Interviewer: The target is a DUF2789 domain-containing protein: MDTTPVDLSHLFEQLGLEGQPNAIAQFMATHKLTSQIHFIEAPFWTQAQKSFLTEALEADAQWTELIEQLDTQLRKP

The starting antibody Fv is: VH: QVQLVQSGAEVKKPGASVKVSCKAFGYTSTARGVHWVRQAPGQGLEWVGWILTSYGYTRYAQKFQGRVTMTRDTSISTAYMELSRLRSDDTAVYYCARLYKDGFDLYISWGQGTMVTVSS VL: DIQMTQSPSSVSASVGDRVTIACQASQYVGNILNWYQQRPGKAPQLLIYAATNLQSGVPSRFSGSGSGTDFTLTINSLQPEDFATYYCQQRDYFPYTFGGGTKLEIK

Predicted structure:
């Protein structure tokens, strides 16, 4: 059973994005979500990113908490 | 291994509703999606919809929009599918299914199926 | 909705034969395509995920290939337990549609 912790940098890299802290901060600053749109429906995801996020949320516990943290951050002003 | 147990067979009249339950047992999992798939007698598989249980977010196939509602009670690891305004062509076995990972492998657990018969 | 077209709809074959089953998506789905086996009266079981990945515990005589819109399931050296119905399913776009199925019967 793989219990290796993952972090937000790892999540960004799985999405094909830069995982360095300043790149993550810039992504969060430029990609905001309204309260009415579900995280996986955000217009800025590519289809491949959307498919990964969907499978991760339903099937892959190591990503679930991180995705929920990112969702929260993208809704902050 | 996650085991899914569904509620028993139901016989309904046209216009009624049915609510099928799907309870998860066994291996502790934070996996959060439940799919519902039906199969009419002698026919192929048809995806009905999906609920992401942590968020309560749902997606339904268009032909079921407005007639199906998927819900969950996470305290008892149970998902529900309710189909309303039943008609004879809703007669089918209804399966629930969950995807989960164990190590590097993807798995799908299926419930045993629930026969719903709609007849006048 | 993405239509998934399977061919053939049925096939008769003998133990030891090689069988191929095709699945075509009506639009690009990358490699996000599963294959399932269903025996009469039973729930489906996953054989292959992401077009080519053999599920743990599935015999190596099963293999999957393809990407984009065209996919193939191959069963080498058929065994008696392989006589079942096989379905493809795309999971790239909601709704996650299935192919119409291919019934594999003993000759």
């Amino acid at each position: 059973m793989d219990t290796t912790p993952v972090d937000l940098s790892h999540l960004f890299e799985q999405l094909g994005l830069e995982g360095q802290p300043n790149a993550i901060a810039q992504f969060m600053a430029t990609h905001k979500l309204t309260s009415q749109i579900h995280f996986i429906e955000a217009p800025f995801w590519t289809q491949a990113q959307k498919s990964f996020l969907t499978e991760a949320l339903e099937a892959d516990a190591q990503w679930t908490e991180l995705i929920e943290q990112l969702d929260t951050q993208l809704r902050k002003p | 291994q996650v085991q899914l147990v569904q509620s028993g067979a139901e016989v309904k009249k046209p216009g009624a509703s049915v609510k099928v339950s799907c309870k998860a047992f066994g291996y502790t999992s934070t996996a959060r999606g439940v799919h519902w798939v039906r199969q009419a007698p002698g026919q192929g598989l048809e995806w009905v919809g999906w609920i992401l249980t942590s968020y309560g977010y749902t997606r339904y196939a268009q032909k079921f929009q407005g007639r199906v509602t998927m819900t969950r009670d996470t305290s008892i690891s149970t998902a529900y599918m309710e189909l309303s305004r039943l008609r004879s062509d809703d007669t089918a076995v209804y399966y629930c299914a969950r995807l989960y990972k164990d190590g590097f492998d993807l798995y799908i657990s299926w419930g045993q199926g629930t026969m719903v018969t709609v007849s006048s | 909705d993405i239509q998934m077209t399977q061919s053939p709809s049925s096939v008769s074959a003998s133990v030891g034969d090689r069988v191929t089953i095709a699945c075509q998506a009506s639009q690009y789905v990358g490699n996000i395509l599963n294959w399932y086996q269903q025996r009469p009266g039973k729930a489906p079981q996953l054989l292959i995920y992401a077009a080519t990945n053999l599920q743990s515990g599935v015999p190596s005589r099963f293999s999957g290939s393809g990407s984009g819109t065209d996919f193939t399931l191959t069963i080498n050296s058929l065994q008696p337990e392989d006589f079942a119905t096989y379905y493809c399913q795309q999971r790239d776009y909601f709704p996650y549609t299935f192919g119409g199925g291919t019934k594999l019967e003993i000759k």

Where do they meet?

Designer: On a mostly helical, acidic surface. The structures and the effects on binding all come from computational prediction, not measurement. Numbering is sequential along each chain; antibody residues carry HC or LC, for heavy or light chain, and unlabelled residues are the target's.

At the centre, E58 hydrogen-bonds with HC H35 and HC W50 and forms a salt bridge with LC R91. Around it, HC Y57 covers H38, I40 and E41, HC K101 pairs with E55 and D60, and the light chain reaches Q47 and S51.

Interviewer: What does LC I32V do?

Designer: Predicted binding is about the same. Either side chain only grazes S51, and although some heavy-chain contacts with E58 and A61 drop out, there is no clear cost. The starting design remains the parent sequence, which changes only when a candidate comes out ahead.

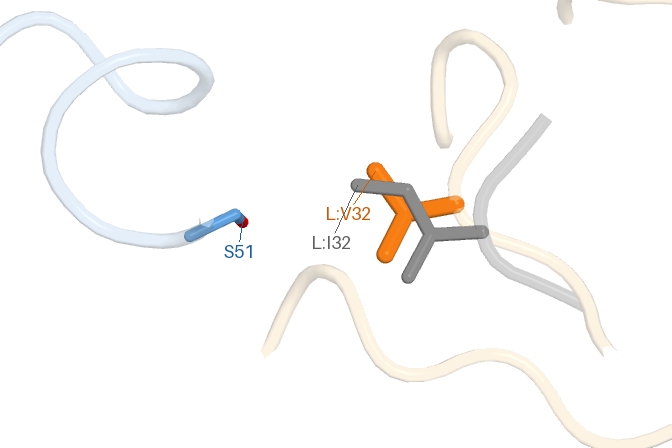
LC I32V beside S51, with the old side chain gray, the new one orange and target residues blue. Only one of the repeated predictions is pictured each time, with dashes for its possible hydrogen bonds; the text follows the consensus of the predictions, so the two can differ.

Interviewer: And HC Y57D?

Designer: It comes out far behind in the prediction, with no reliable pose. Tyrosine lies against H38, I40 and E41 and hydrogen-bonds to E41. Aspartate probably sacrifices that packing while bringing a negative charge near the glutamate.

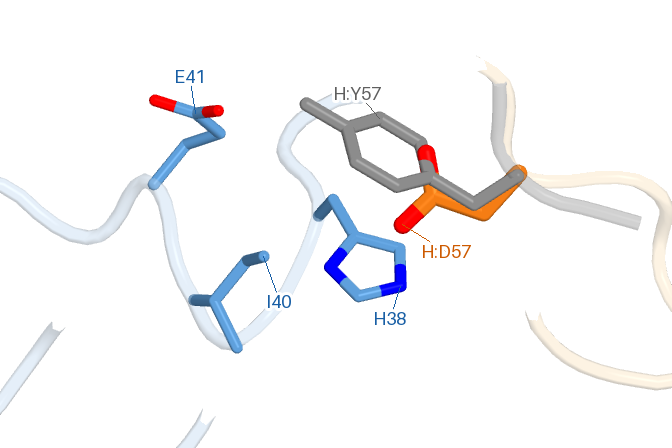
HC Y57D laid onto the parent's pose, near H38, I40 and E41.

Interviewer: What about HC R32V/L52A/Y55R?

Designer: Predicted binding is much weaker, and the complex is uncertain. In the parent sequence, HC R32 forms a salt bridge with E68, HC L52 rests against L57 and E58, and HC Y55 hydrogen-bonds to D71. All change together, so no single edit takes the blame.

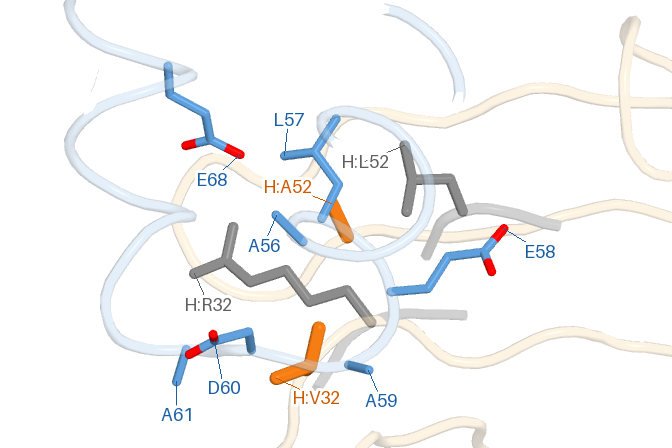
HC R32V/L52A with target residues including L57, E58 and E68.

Interviewer: How does HC K101W fare?

Designer: It falls behind in the prediction. Tryptophan keeps the backbone hydrogen bond to A59 and reaches M1, but loses the salt bridges to E55 and D60. Bulk seems a poor trade for positive charge here.

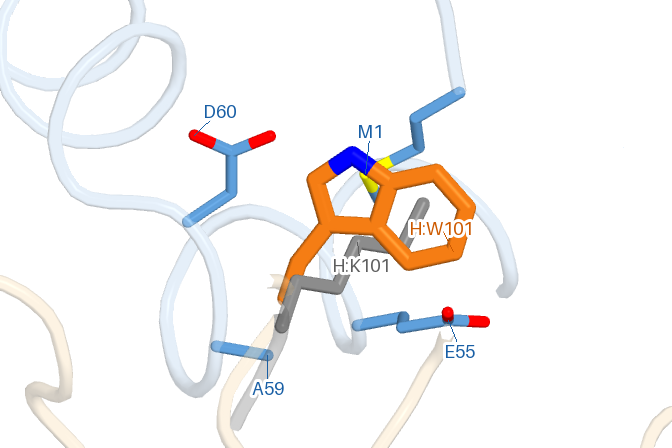
HC K101W with M1, E55, A59 and D60.

Interviewer: And HC T30I/W50Y/Y100R?

Designer: This candidate is predicted to bind far more weakly and cannot be placed with confidence. In the parent sequence, HC T30 touches A61 and HC Y100 skims A59, while HC W50 contacts I40 and T54 and hydrogen-bonds to E58. Losing the tryptophan is a plausible cause, though it is not isolated.

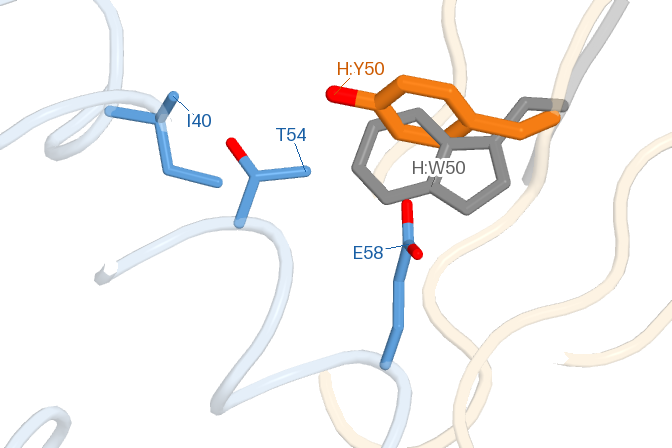
HC W50Y with I40, T54 and E58.

Interviewer: What happens with HC L52K?

Designer: Predicted binding is much weaker, with no dependable pose. Leucine nestles against L57 and E58. Lysine might seem suited to a nearby glutamate, but burying its charge in a packing position is probably costly.

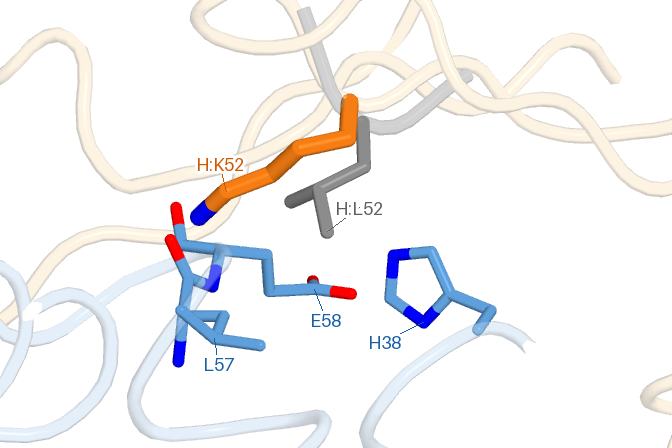
HC L52K laid onto the parent's pose, near H38, L57 and E58.

Interviewer: What about HC Y57W/L99V with LC Y93F?

Designer: The prediction is about level. HC W57 retains contact with H38 and I40 but loses E41, HC V99 touches E58 and A59, and LC F93 still meets Q47. Preserving aromatic or aliphatic character appears tolerable, at least in this combination.

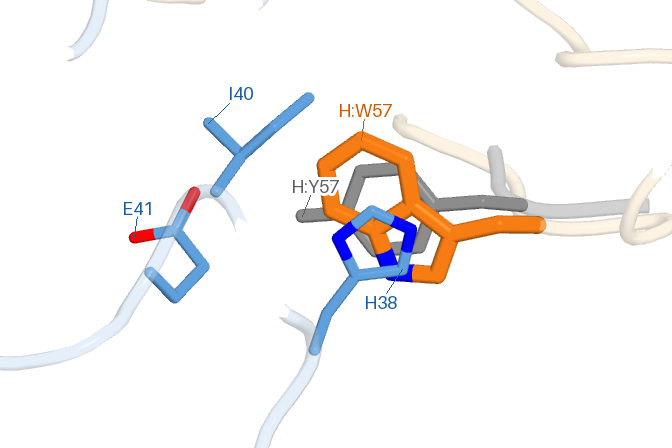
HC Y57W with H38, I40 and E41.

Interviewer: And HC L99M?

Designer: Predicted binding hardly changes. Methionine reaches E55 and A59 as well as E58, but HC G33 and HC L52 lose their contacts with E58, so gains and losses may cancel.

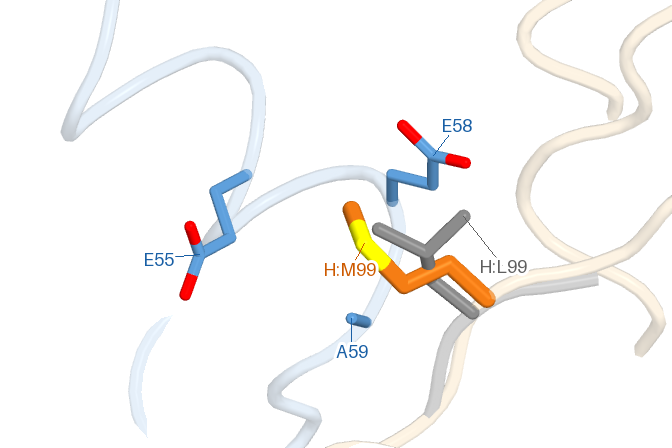
HC L99M with E55, E58 and A59.

Interviewer: How does HC Y57T do?

Designer: It comes out behind in the prediction. Threonine hydrogen-bonds to H38 but no longer reaches I40 or E41, and HC R32 loses its bonds to E58 and E68. A small polar group apparently cannot replace the ring.

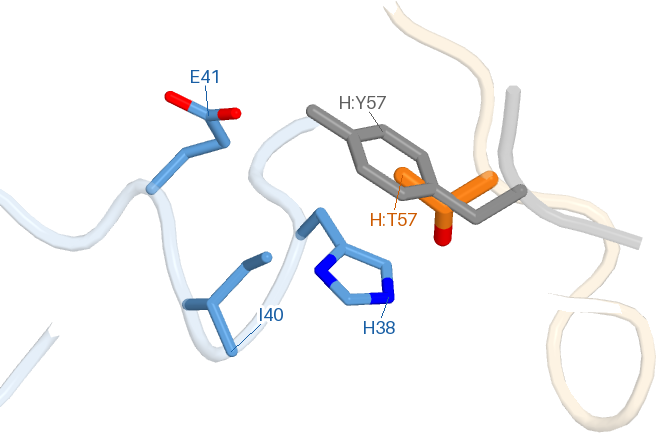
HC Y57T with H38, I40 and E41.

Interviewer: And HC T30V?

Designer: It roughly ties with the parent sequence in the prediction. The contact with A61 disappears, as does the salt bridge from HC R32 to E68, suggesting neither is essential.

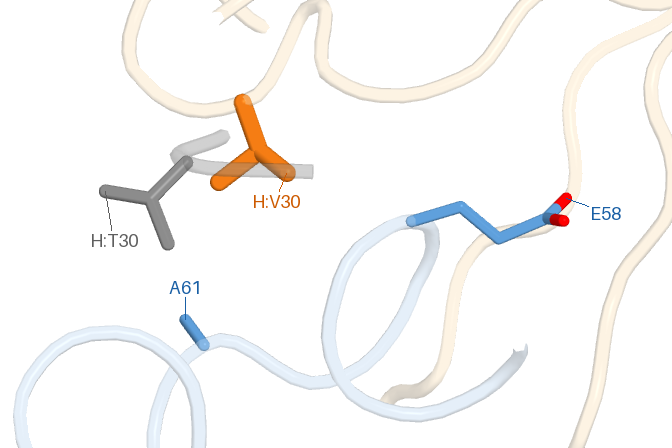
HC T30V with E58 and A61.

Interviewer: What about HC Y100R with LC I32V/D92Y?

Designer: Predicted binding is stronger, and this becomes the parent sequence. LC Y92 gives up aspartate's hydrogen bonds to S51, keeps the backbone bond to Q47, and lies across Q47, A48 and S51. HC R100 and LC V32 only brush the target, while HC Y55 loses its bond to D71. The new ring may explain the gain, but this candidate alone cannot separate the edits.

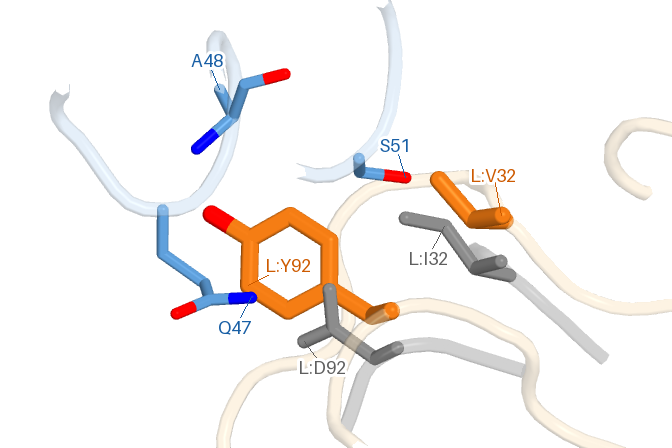
LC I32V/D92Y with Q47, A48 and S51.

Interviewer: And HC D102E/G103D?

Designer: There is no clear change in predicted binding. Neither position holds a consistent target contact before or after, and the edits are not kept.

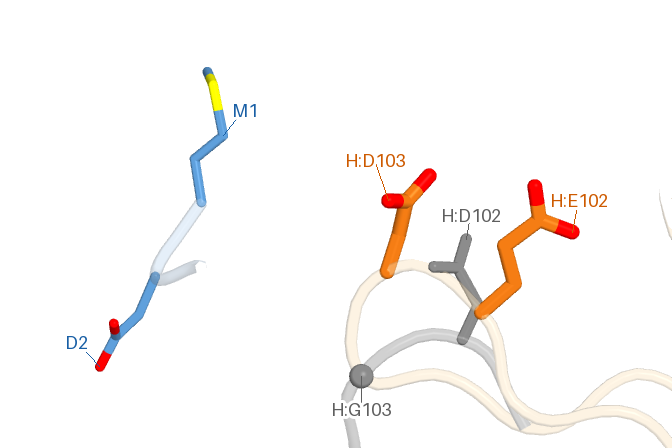
HC D102E/G103D with M1 and D2.

Interviewer: What does HC G33S/G103D do?

Designer: It lands far behind in the prediction, without a trustworthy pose. In the parent sequence, HC G33 makes a backbone hydrogen bond to E58, and adding a side chain may crowd that approach. HC G103D is tolerated in the previous candidate, which points toward the serine without proving it responsible.

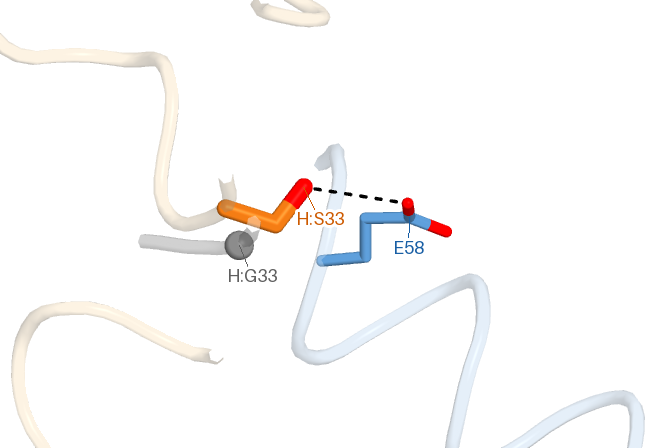
HC G33S beside E58.

Interviewer: And the reversal, LC Y92D?

Designer: Predicted binding is weaker. Aspartate recovers the hydrogen bonds to S51 but loses the packing along Q47, A48 and S51. This isolates a benefit from the tyrosine, which stays, and suggests that covering this helix matters more than those polar bonds.

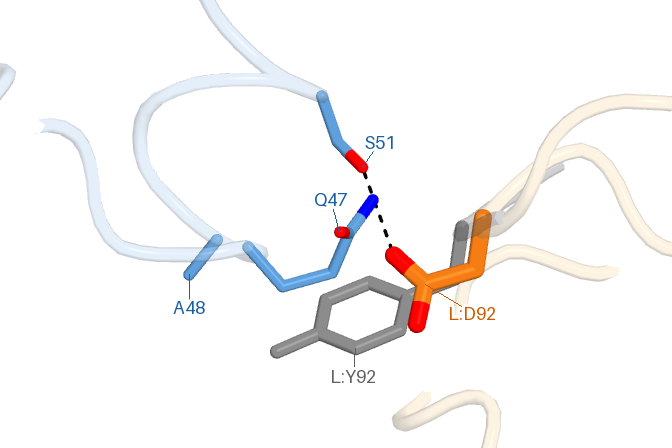
LC Y92D with Q47, A48 and S51.

Interviewer: How about HC A31S/F104P?

Designer: It comes out ahead in the prediction, and both edits join the parent sequence. HC S31 only grazes E58 and HC P104 has no lasting target contact, so direct contacts explain little. LC R91 gains a salt bridge to E55. Proline might favor a useful loop shape, but neither edit is assessed alone.

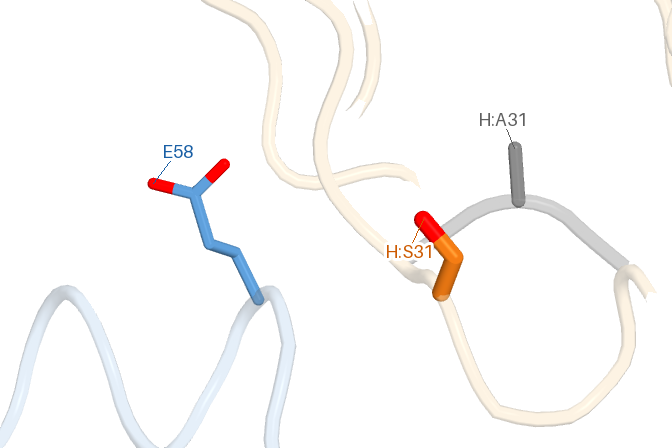
HC A31S beside E58, with the old binder laid onto the new pose.

Interviewer: And HC Y55D?

Designer: Predicted binding is stronger, so the edit is carried forward. In the parent sequence, tyrosine leans on L57; aspartate instead hydrogen-bonds to H38. A short acceptor seems to suit that histidine, even on an otherwise acidic surface.

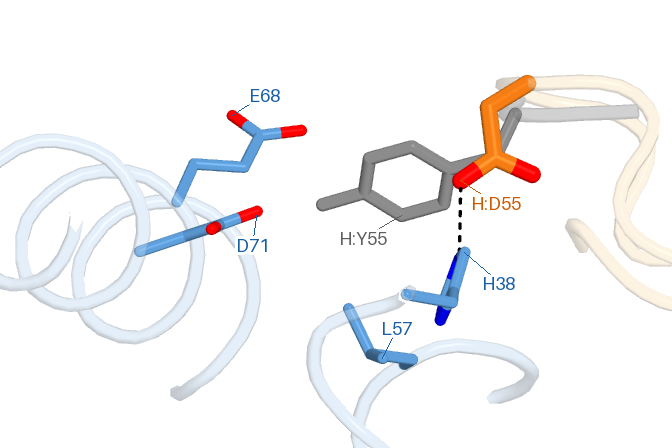
HC Y55D with H38, L57, E68 and D71.

Interviewer: What happens with HC Y57S?

Designer: It trails far behind in the prediction, and its placement is uncertain. Serine is probably too small to span H38, I40 and E41, consistent with aspartate and threonine falling behind while tryptophan is tolerated.

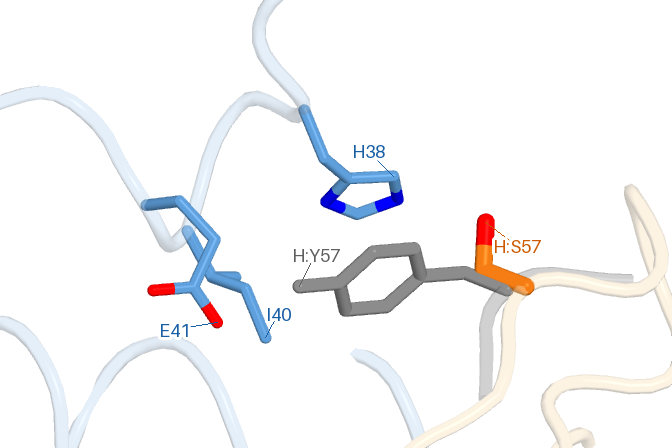
HC Y57S laid onto the parent's pose, near H38, I40 and E41.

Interviewer: And HC K101S?

Designer: Predicted binding weakens. Serine keeps the backbone bond to A59 and the packing against A59 and D60, but loses the salt bridge to E55; HC R32 also loses a hydrogen bond to T64. As with tryptophan, the missing charge is the likely reason.

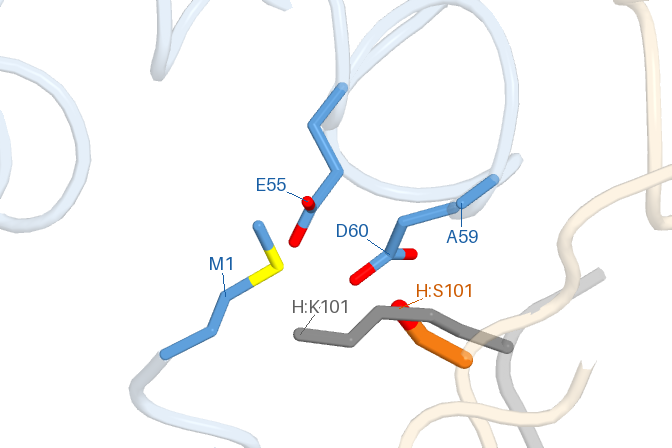
HC K101S with M1, E55, A59 and D60.

Interviewer: Which design is best overall?

Designer: The one carrying HC A31S/Y55D/Y100R/F104P and LC I32V/D92Y. It comes out far ahead of the start in the prediction, with a confidently modelled interface. Its sequence is: VH: QVQLVQSGAEVKKPGASVKVSCKAFGYTSTSRGVHWVRQAPGQGLEWVGWILTSDGYTRYAQKFQGRVTMTRDTSISTAYMELSRLRSDDTAVYYCARLRKDGPDLYISWGQGTMVTVSS VL: DIQMTQSPSSVSASVGDRVTIACQASQYVGNVLNWYQQRPGKAPQLLIYAATNLQSGVPSRFSGSGSGTDFTLTINSLQPEDFATYYCQQRYYFPYTFGGGTKLEIK

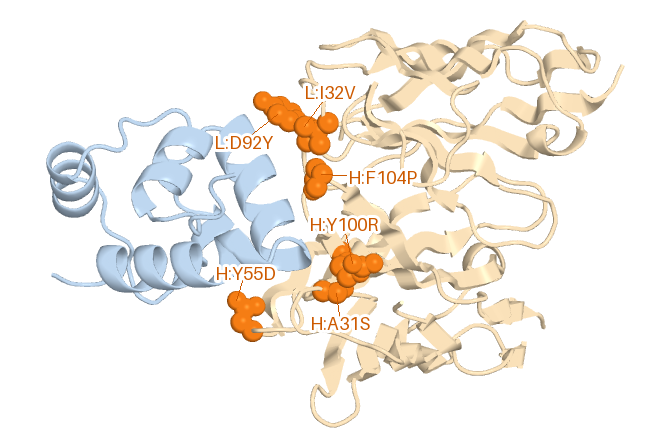
The final complex, with the target pale blue, the binder pale orange and side chains that differ from the start as orange spheres.

Interviewer: What does this target want from a binder?

Designer: The predictions favor keeping E58 surrounded, with hydrogen bonds from HC H35 and HC W50, positive charge from LC R91, and nonpolar packing from HC L52 and HC L99. Much of that rests on modelled contacts rather than isolated edits, as does the pairing of HC R59 with E41.

Single edits support an aromatic ring at HC 57 over H38, I40 and E41, lysine at HC 101 facing E55, tyrosine at LC 92 along Q47, A48 and S51, and aspartate at HC 55 beside H38. The predictions disfavor small polar residues at HC 57, lysine at HC 52 and loss of the charge at HC 101. Less certainly, they argue against replacing HC G33 or HC W50.